# Substitutions in a minibinder against MazF

The target is the bacterial toxin MazF.

Target sequence: MSNSIPKRGEVWLVDLGYVAKVRPCLVISIPIEDDDRAVVTLVAHTTRPRDSRFEVNIEVRFLRPGVFDAQNLVTVPDVKLIKRLGVLTAEQLAQVEESVRFWLGLE

Starting binder sequence: SLLEELAQLDPEADYSEAELKRLSAAAEEAQDTLEERLKAGISNEDPESQRYIQGLVKIYDIFYRASQAQ

Modelled complex:
């Protein structure tokens, strides 16, 4: 657990099960501690955008061209994370976070 | 086949731009195949589904390595 705790800004390949495909997802939750539930909150990446105002189109060199879908915000058990694919820059992460805050009606 | 191609990928090798584009298409095909298998009732824990997933892991390792070289 300590060597593989997902951190904010990391992009992982995730098994989202029957409701979604196996796809890259951005970790937006803070690292869990021992007393926390073993879950992680993610924003899914898609290569099939729908031109939504909640889709974040940023160029990520280690991913296929696509968007982060701020409306596809999911919390899964951490065992669903398959492999870390890379890490977003602080600027890239901030862009996704802004869209998530907007979608959720948060400041 | 796609599974044979994925199994033979070397994530440590150098890939040209043309090869990376083919790997992007292979990744899309693997993701679509996994989706079709789920719709048919085949869990991602199925051994053959896991072969597609490991192929995706290799392809994204290749993408990451290529992004660091440029």
């Amino acid at each position: 657990m300590s060597n593989s705790i997902p951190k904010r800004g990391e992009v992982w390949l995730v098994d989202l099960g029957y409701v979604a495909k196996v796809r890259p997802c951005l970790v937006i939750s803070i690292p869990i501690e021992d007393d926390d539930r073993a879950v992680v909150t993610l924003v899914a990446h898609t290569t099939r955008p729908r031109d939504s105002r909640f889709e974040v189109n940023i160029e990520v060199r280690f991913l296929r061209p696509g968007v982060f879908d701020a409306q596809n915000l999911v919390t899964v058990p951490d065992v669903k994370l398959i492999k870390r694919l890379g890490v977003l820059t602080a600027e890239q992460l901030a862009q996704v976070e802004e869209s998530v805050r907007f979608w959720l009606g948060l400041e | 086949s796609l599974l044979e191609e994925l199994a033979q990928l070397d994530p440590e090798a150098d890939y040209s731009e043309a090869e990376l584009k083919r790997l992007s298409a292979a990744a899309e095909e693997a993701q679509d195949t996994l989706e079709e298998r789920l719709k048919a009732g085949i869990s991602n824990e199925d051994p053959e589904s896991q072969r597609y997933i490991q192929g995706l892991v290799k392809i994204y390792d290749i993408f990451y390595r290529a992004s660091q070289a440029q």

All structures and changes in binding described here are computed predictions, and none has been checked by measurement.

1. What happens with p.Leu38Tyr and p.Val57Asp, where binder Leu38 rests against target Tyr18 and binder Val57 against target Lys83? The mutant is less likely to bind, by the model, so the starting design remains the running best. It cannot be placed reliably on the target, which leaves its contacts unknown. Added bulk or a charge at a packing position could each be responsible.

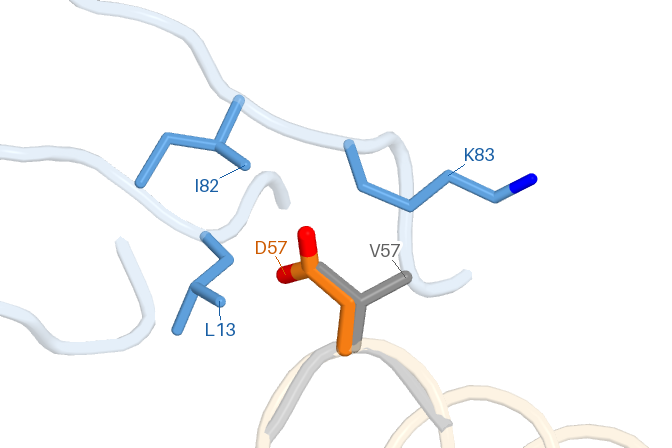
Binder p.Val57Asp overlaid on the earlier design's pose, with the old side chain gray, the new one orange, and target Leu13, Ile82 and Lys83 blue. Dashes in these pictures mark polar contacts in a single prediction; the text follows the consensus of the predictions, so the two can differ.

2. Binder Ser67 lies against target Arg61 and Phe62, and binder Gln70 grazes that arginine, so how do p.Ser67Glu and p.Gln70Glu fare? The pair is predicted to be deleterious and is dropped. No dependable complex emerges. Glutamate could in principle pair with arginine, but it may fit poorly where the small serine sits.

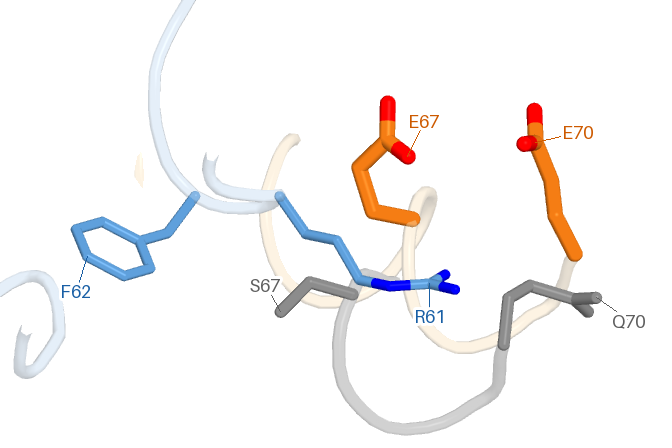
Binder p.Ser67Glu and p.Gln70Glu beside target Arg61 and Phe62.

3. What does p.Asp32Trp do, given that binder Asp32 forms salt bridges with target Lys21 and Arg48? This mutant is expected to be a weaker binder and is set aside. Its placement is uncertain, but a bulky, neutral ring probably cannot stand in for an acid between two positive side chains.

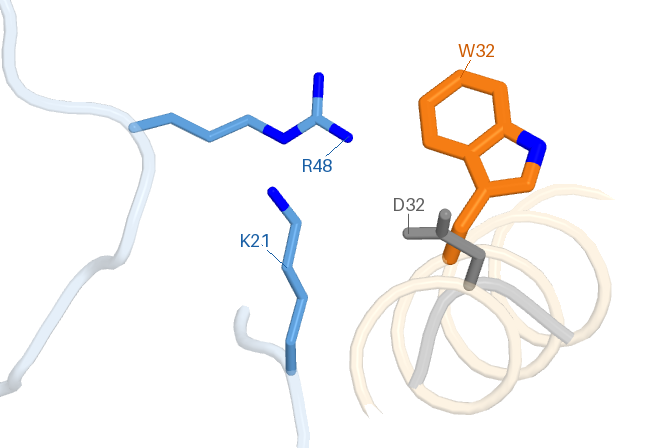
Binder p.Asp32Trp with target Lys21 and Arg48.

4. Binder Gln31 hydrogen-bonds to target Arg64 and the backbone of target Val22, so what follows from p.Gln31Glu? The substitution is predicted to be strongly beneficial, and the mutant becomes the running best. A salt bridge from Glu31 to target Arg64 replaces both hydrogen bonds. Glutamate has nearly the shape of glutamine, so the gain likely comes from matching the arginine's charge without adding bulk.

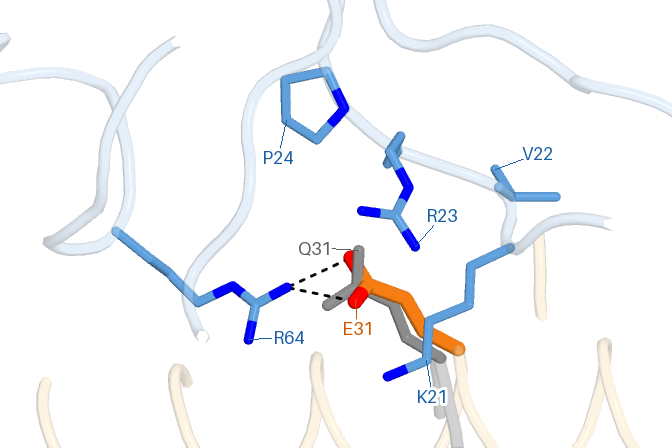
Binder p.Gln31Glu among target Lys21, Val22, Arg23, Pro24 and Arg64.

5. What comes of p.Glu28Trp with p.Tyr64Leu, when binder Glu28 forms a salt bridge with target Arg48 and binder Tyr64 leans on target Phe62 and Gly86? By the model, the mutant is far less likely to bind, and it is discarded. There is no trustworthy structure to inspect. Losing a charge pair, losing an aromatic contact, or both could account for the drop.

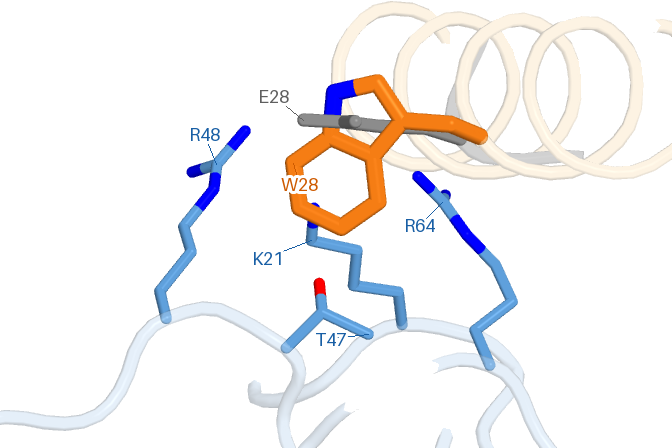
Binder p.Glu28Trp with target Lys21, Thr47, Arg48 and Arg64.

6. How about p.Leu38Met with p.Tyr64Phe, where binder Leu38 touches target Tyr18 and binder Tyr64 touches target Phe62 and Gly86? A stronger binder is expected, and both substitutions enter the running best. Met38 keeps target Tyr18 and adds Gly17, while binder Phe64 retains the tyrosine's partners. Binder Glu45 also comes near the like-charged target Asp15. Methionine's flexible reach or the ring's loss of a hydroxyl may outweigh that repulsion, but their contributions cannot be separated.

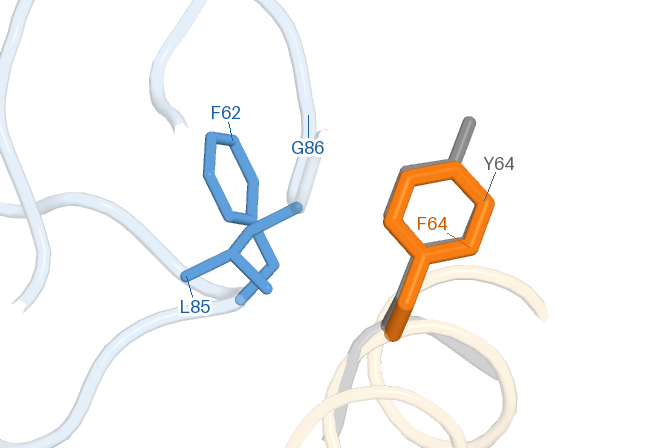
Binder p.Tyr64Phe beside target Phe62, Leu85 and Gly86.

7. With binder Phe64 now set against target Phe62 and Gly86, what is the effect of p.Phe64Val? It is predicted to be strongly deleterious, so phenylalanine stays. Val64 touches target Leu85 in place of those two partners, and binder Leu56 gains contact with target Val22. The short, branched side chain apparently cannot reach the surface that the ring covers.

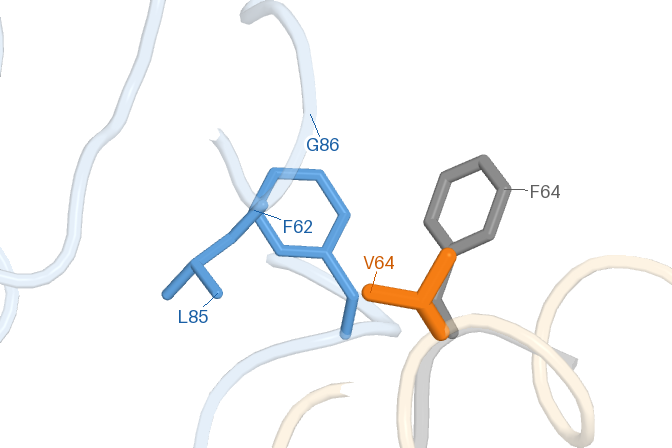
Binder p.Phe64Val beside target Phe62, Leu85 and Gly86.

8. Binder Asp14 sits in a loop with no lasting target contact, and binder Glu28 pairs with target Arg48, so what do p.Asp14Pro and p.Glu28Gln bring? The mutant is expected to be a weaker binder and is not kept. Gln28 hydrogen-bonds to target Thr47 and Arg64 instead. Binder Asp32 loses its salt bridge to target Lys21, and binder Met38 trades target Tyr18 for Ala20. The cost might lie in the lost charge pairs or in proline constraining the loop.

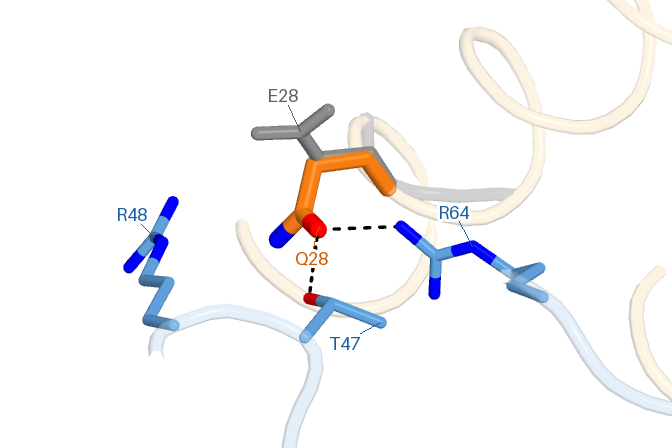
Binder p.Glu28Gln with target Thr47, Arg48 and Arg64.

9. What if p.Phe64Lys replaces the binder ring that meets target Phe62 and Gly86? The model makes this mutant much less likely to bind, and the running best stands. Lys64 only brushes target Phe62 and Leu85, and binder Ser67 loses contact with that phenylalanine. Together with the valine result, this suggests that the patch favors a broad, nonpolar face.

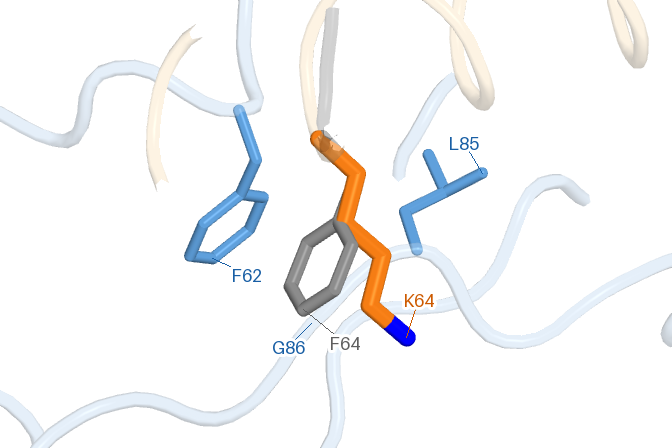
Binder p.Phe64Lys beside target Phe62, Leu85 and Gly86.

10. How do p.Glu19Asp and p.Glu28Gln fare, when binder Glu19 has no persistent target partner and binder Glu28 pairs with target Arg48? They are predicted to be beneficial, and both join the running best. Gln28 hydrogen-bonds to target Thr47 and Arg64 and also lies against the latter. Binder Met38 leaves target Tyr18 and gains Ala20 and Lys21. Binder Asp32 loses its bridge to target Lys21, but binder Glu45 no longer sits near target Asp15, which may relieve repulsion. Since mutant 8 also carries p.Glu28Gln, the accompanying substitution seems to matter, although neither Pro14 nor Asp19 steadily touches the target.

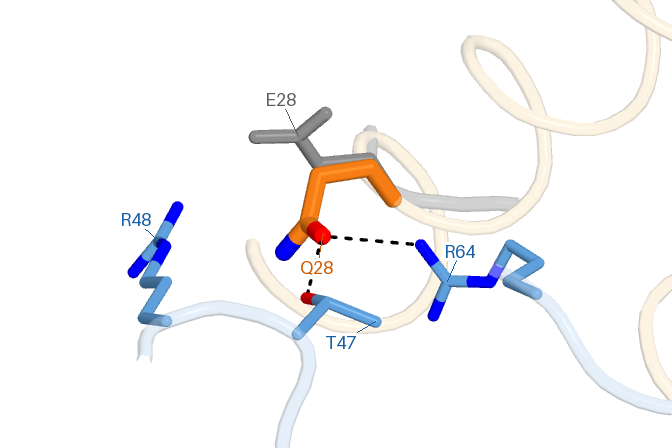
Binder p.Glu28Gln with target Thr47, Arg48 and Arg64.

11. Binder Leu56 skims target Leu13 and Val22, and binder Phe63 rests on target Phe62 and Arg64, so what results from p.Leu56Trp and p.Phe63Tyr? A much weaker binder is expected, and neither substitution is retained. The model settles on no reliable arrangement. Both side chains grow, so crowding is plausible, as is a cost for burying the new hydroxyl.

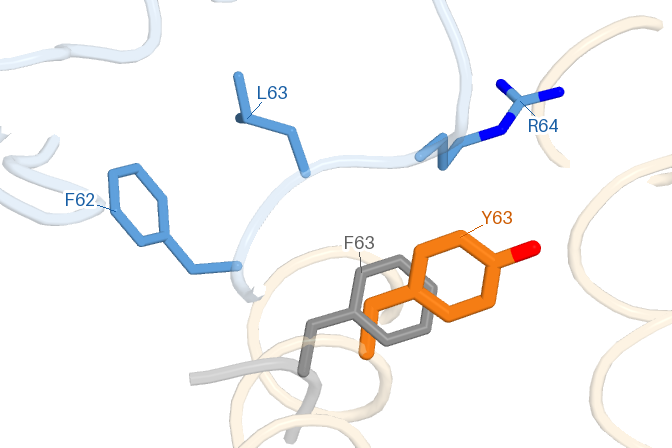
Binder p.Phe63Tyr with target Phe62, Leu63 and Arg64.

12. What about p.Glu35Gly with p.Leu56Lys, where binder Glu35 lies against target Ala20 and Lys21, forming a salt bridge with the lysine, and binder Leu56 lightly contacts target Leu13 and Val22? The combination is predicted to be highly deleterious and is dropped. Its contacts cannot be assigned with confidence. Glycine removes the bridge and may loosen the helix, while lysine may bring a charge into nonpolar surroundings.

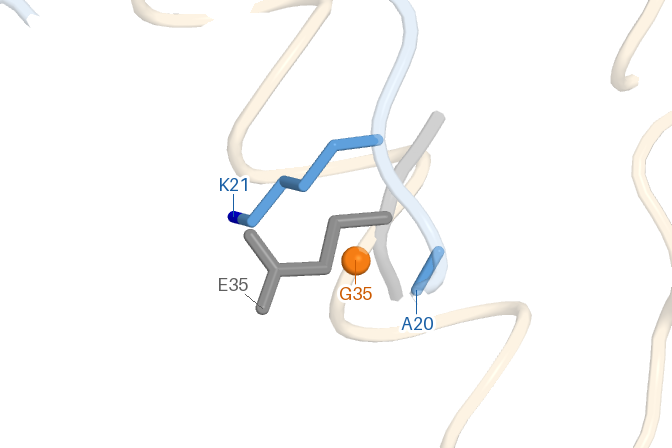
Binder p.Glu35Gly beside target Ala20 and Lys21.

13. Binder Glu31 pairs with target Arg64, and binder Phe64 covers target Phe62 and Gly86, so how does the design respond to p.Glu31Lys and p.Phe64Tyr? It is far less likely to bind, by the model, and the running best is unchanged. No convincing complex is found. Lysine would plausibly repel the arginine, consistent with mutant 4, though the restored tyrosine may contribute too.

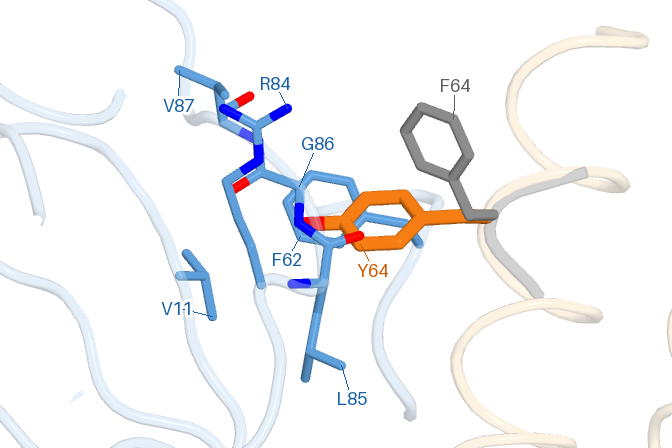
Binder p.Phe64Tyr overlaid on the earlier design's pose, with target Val11, Phe62, Arg84, Leu85, Gly86 and Val87.

14. What do p.Ser24Met and p.Phe64Ser do, given that binder Ser24 just reaches target Arg64 and binder Phe64 sits on target Phe62 and Gly86? This mutant is expected to be a far weaker binder and is set aside. Its position on the target is unresolved. Loss of the ring is a likely cause, in view of mutants 7 and 9, but the larger side chain at position 24 could also interfere.

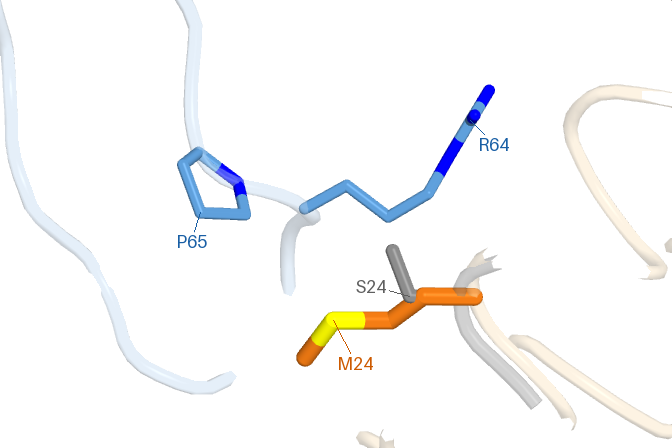
Binder p.Ser24Met near target Arg64 and Pro65.

15. At the binder's tip, Gln70 now makes no consistent contact with the target, so what does p.Gln70Trp change? The substitution is predicted to be deleterious and is not carried forward. Trp70 does settle against target Arg61, so the contacts do not explain the result.

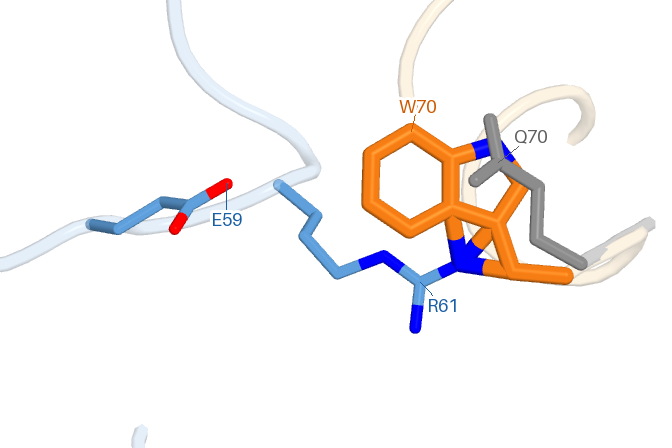
Binder p.Gln70Trp near target Glu59 and Arg61.

16. What follows from p.Glu35Gly and p.Lys39Gly, when both binder residues touch target Ala20 and Glu35 also forms a salt bridge with target Lys21? By the model, binding is less likely, and the running best holds. Neither glycine keeps a steady contact, and binder Met38 loses target Lys21. The missing side chains and a more flexible helix are both plausible causes.

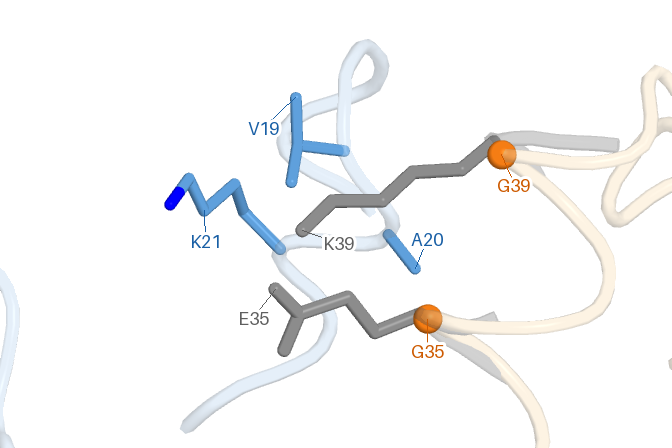
Binder p.Glu35Gly and p.Lys39Gly beside target Val19, Ala20 and Lys21.

The best design overall is mutant 10, which carries p.Glu19Asp, p.Glu28Gln, p.Gln31Glu, p.Leu38Met and p.Tyr64Phe. It is expected to be a much stronger binder than the starting design, and its interface is modelled with confidence.

Final binder sequence: SLLEELAQLDPEADYSEADLKRLSAAAQEAEDTLEERMKAGISNEDPESQRYIQGLVKIYDIFFRASQAQ

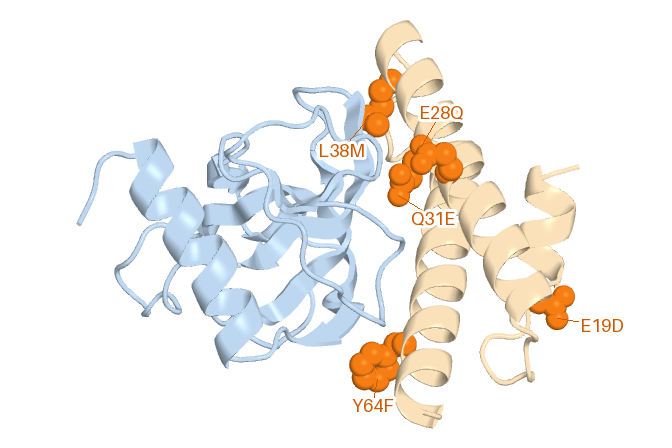
The whole final complex, with the target pale blue, the binder pale orange, and side chains that differ from the start as orange spheres.

Against MazF, the predictions favor acidic side chains facing a cluster of basic ones. On the binder's second helix, Glu31 pairs with target Arg64, the one gain traced to a single substitution, while Asp32 pairs with target Arg48 and Glu35 with target Lys21. Binder Gln28 supplies hydrogen bonds and Met38 supplies nonpolar packing, though each was adopted only alongside another substitution.

On the third helix, the predictions favor an aromatic ring at binder position 64, phenylalanine in the best design, against target Phe62 and Gly86. Binder Tyr60 and Phe63 extend this aromatic surface, while Ile53 and Val57 meet target Ile82 and Lys83, respectively.

The predictions argue against a small or charged residue at binder position 64 and against tryptophan at 32 or 70. With less certainty, because the substitutions came in pairs, they also discourage glycine at 35 and 39, a positive charge at 31, and new charges at 56, 57 or 67.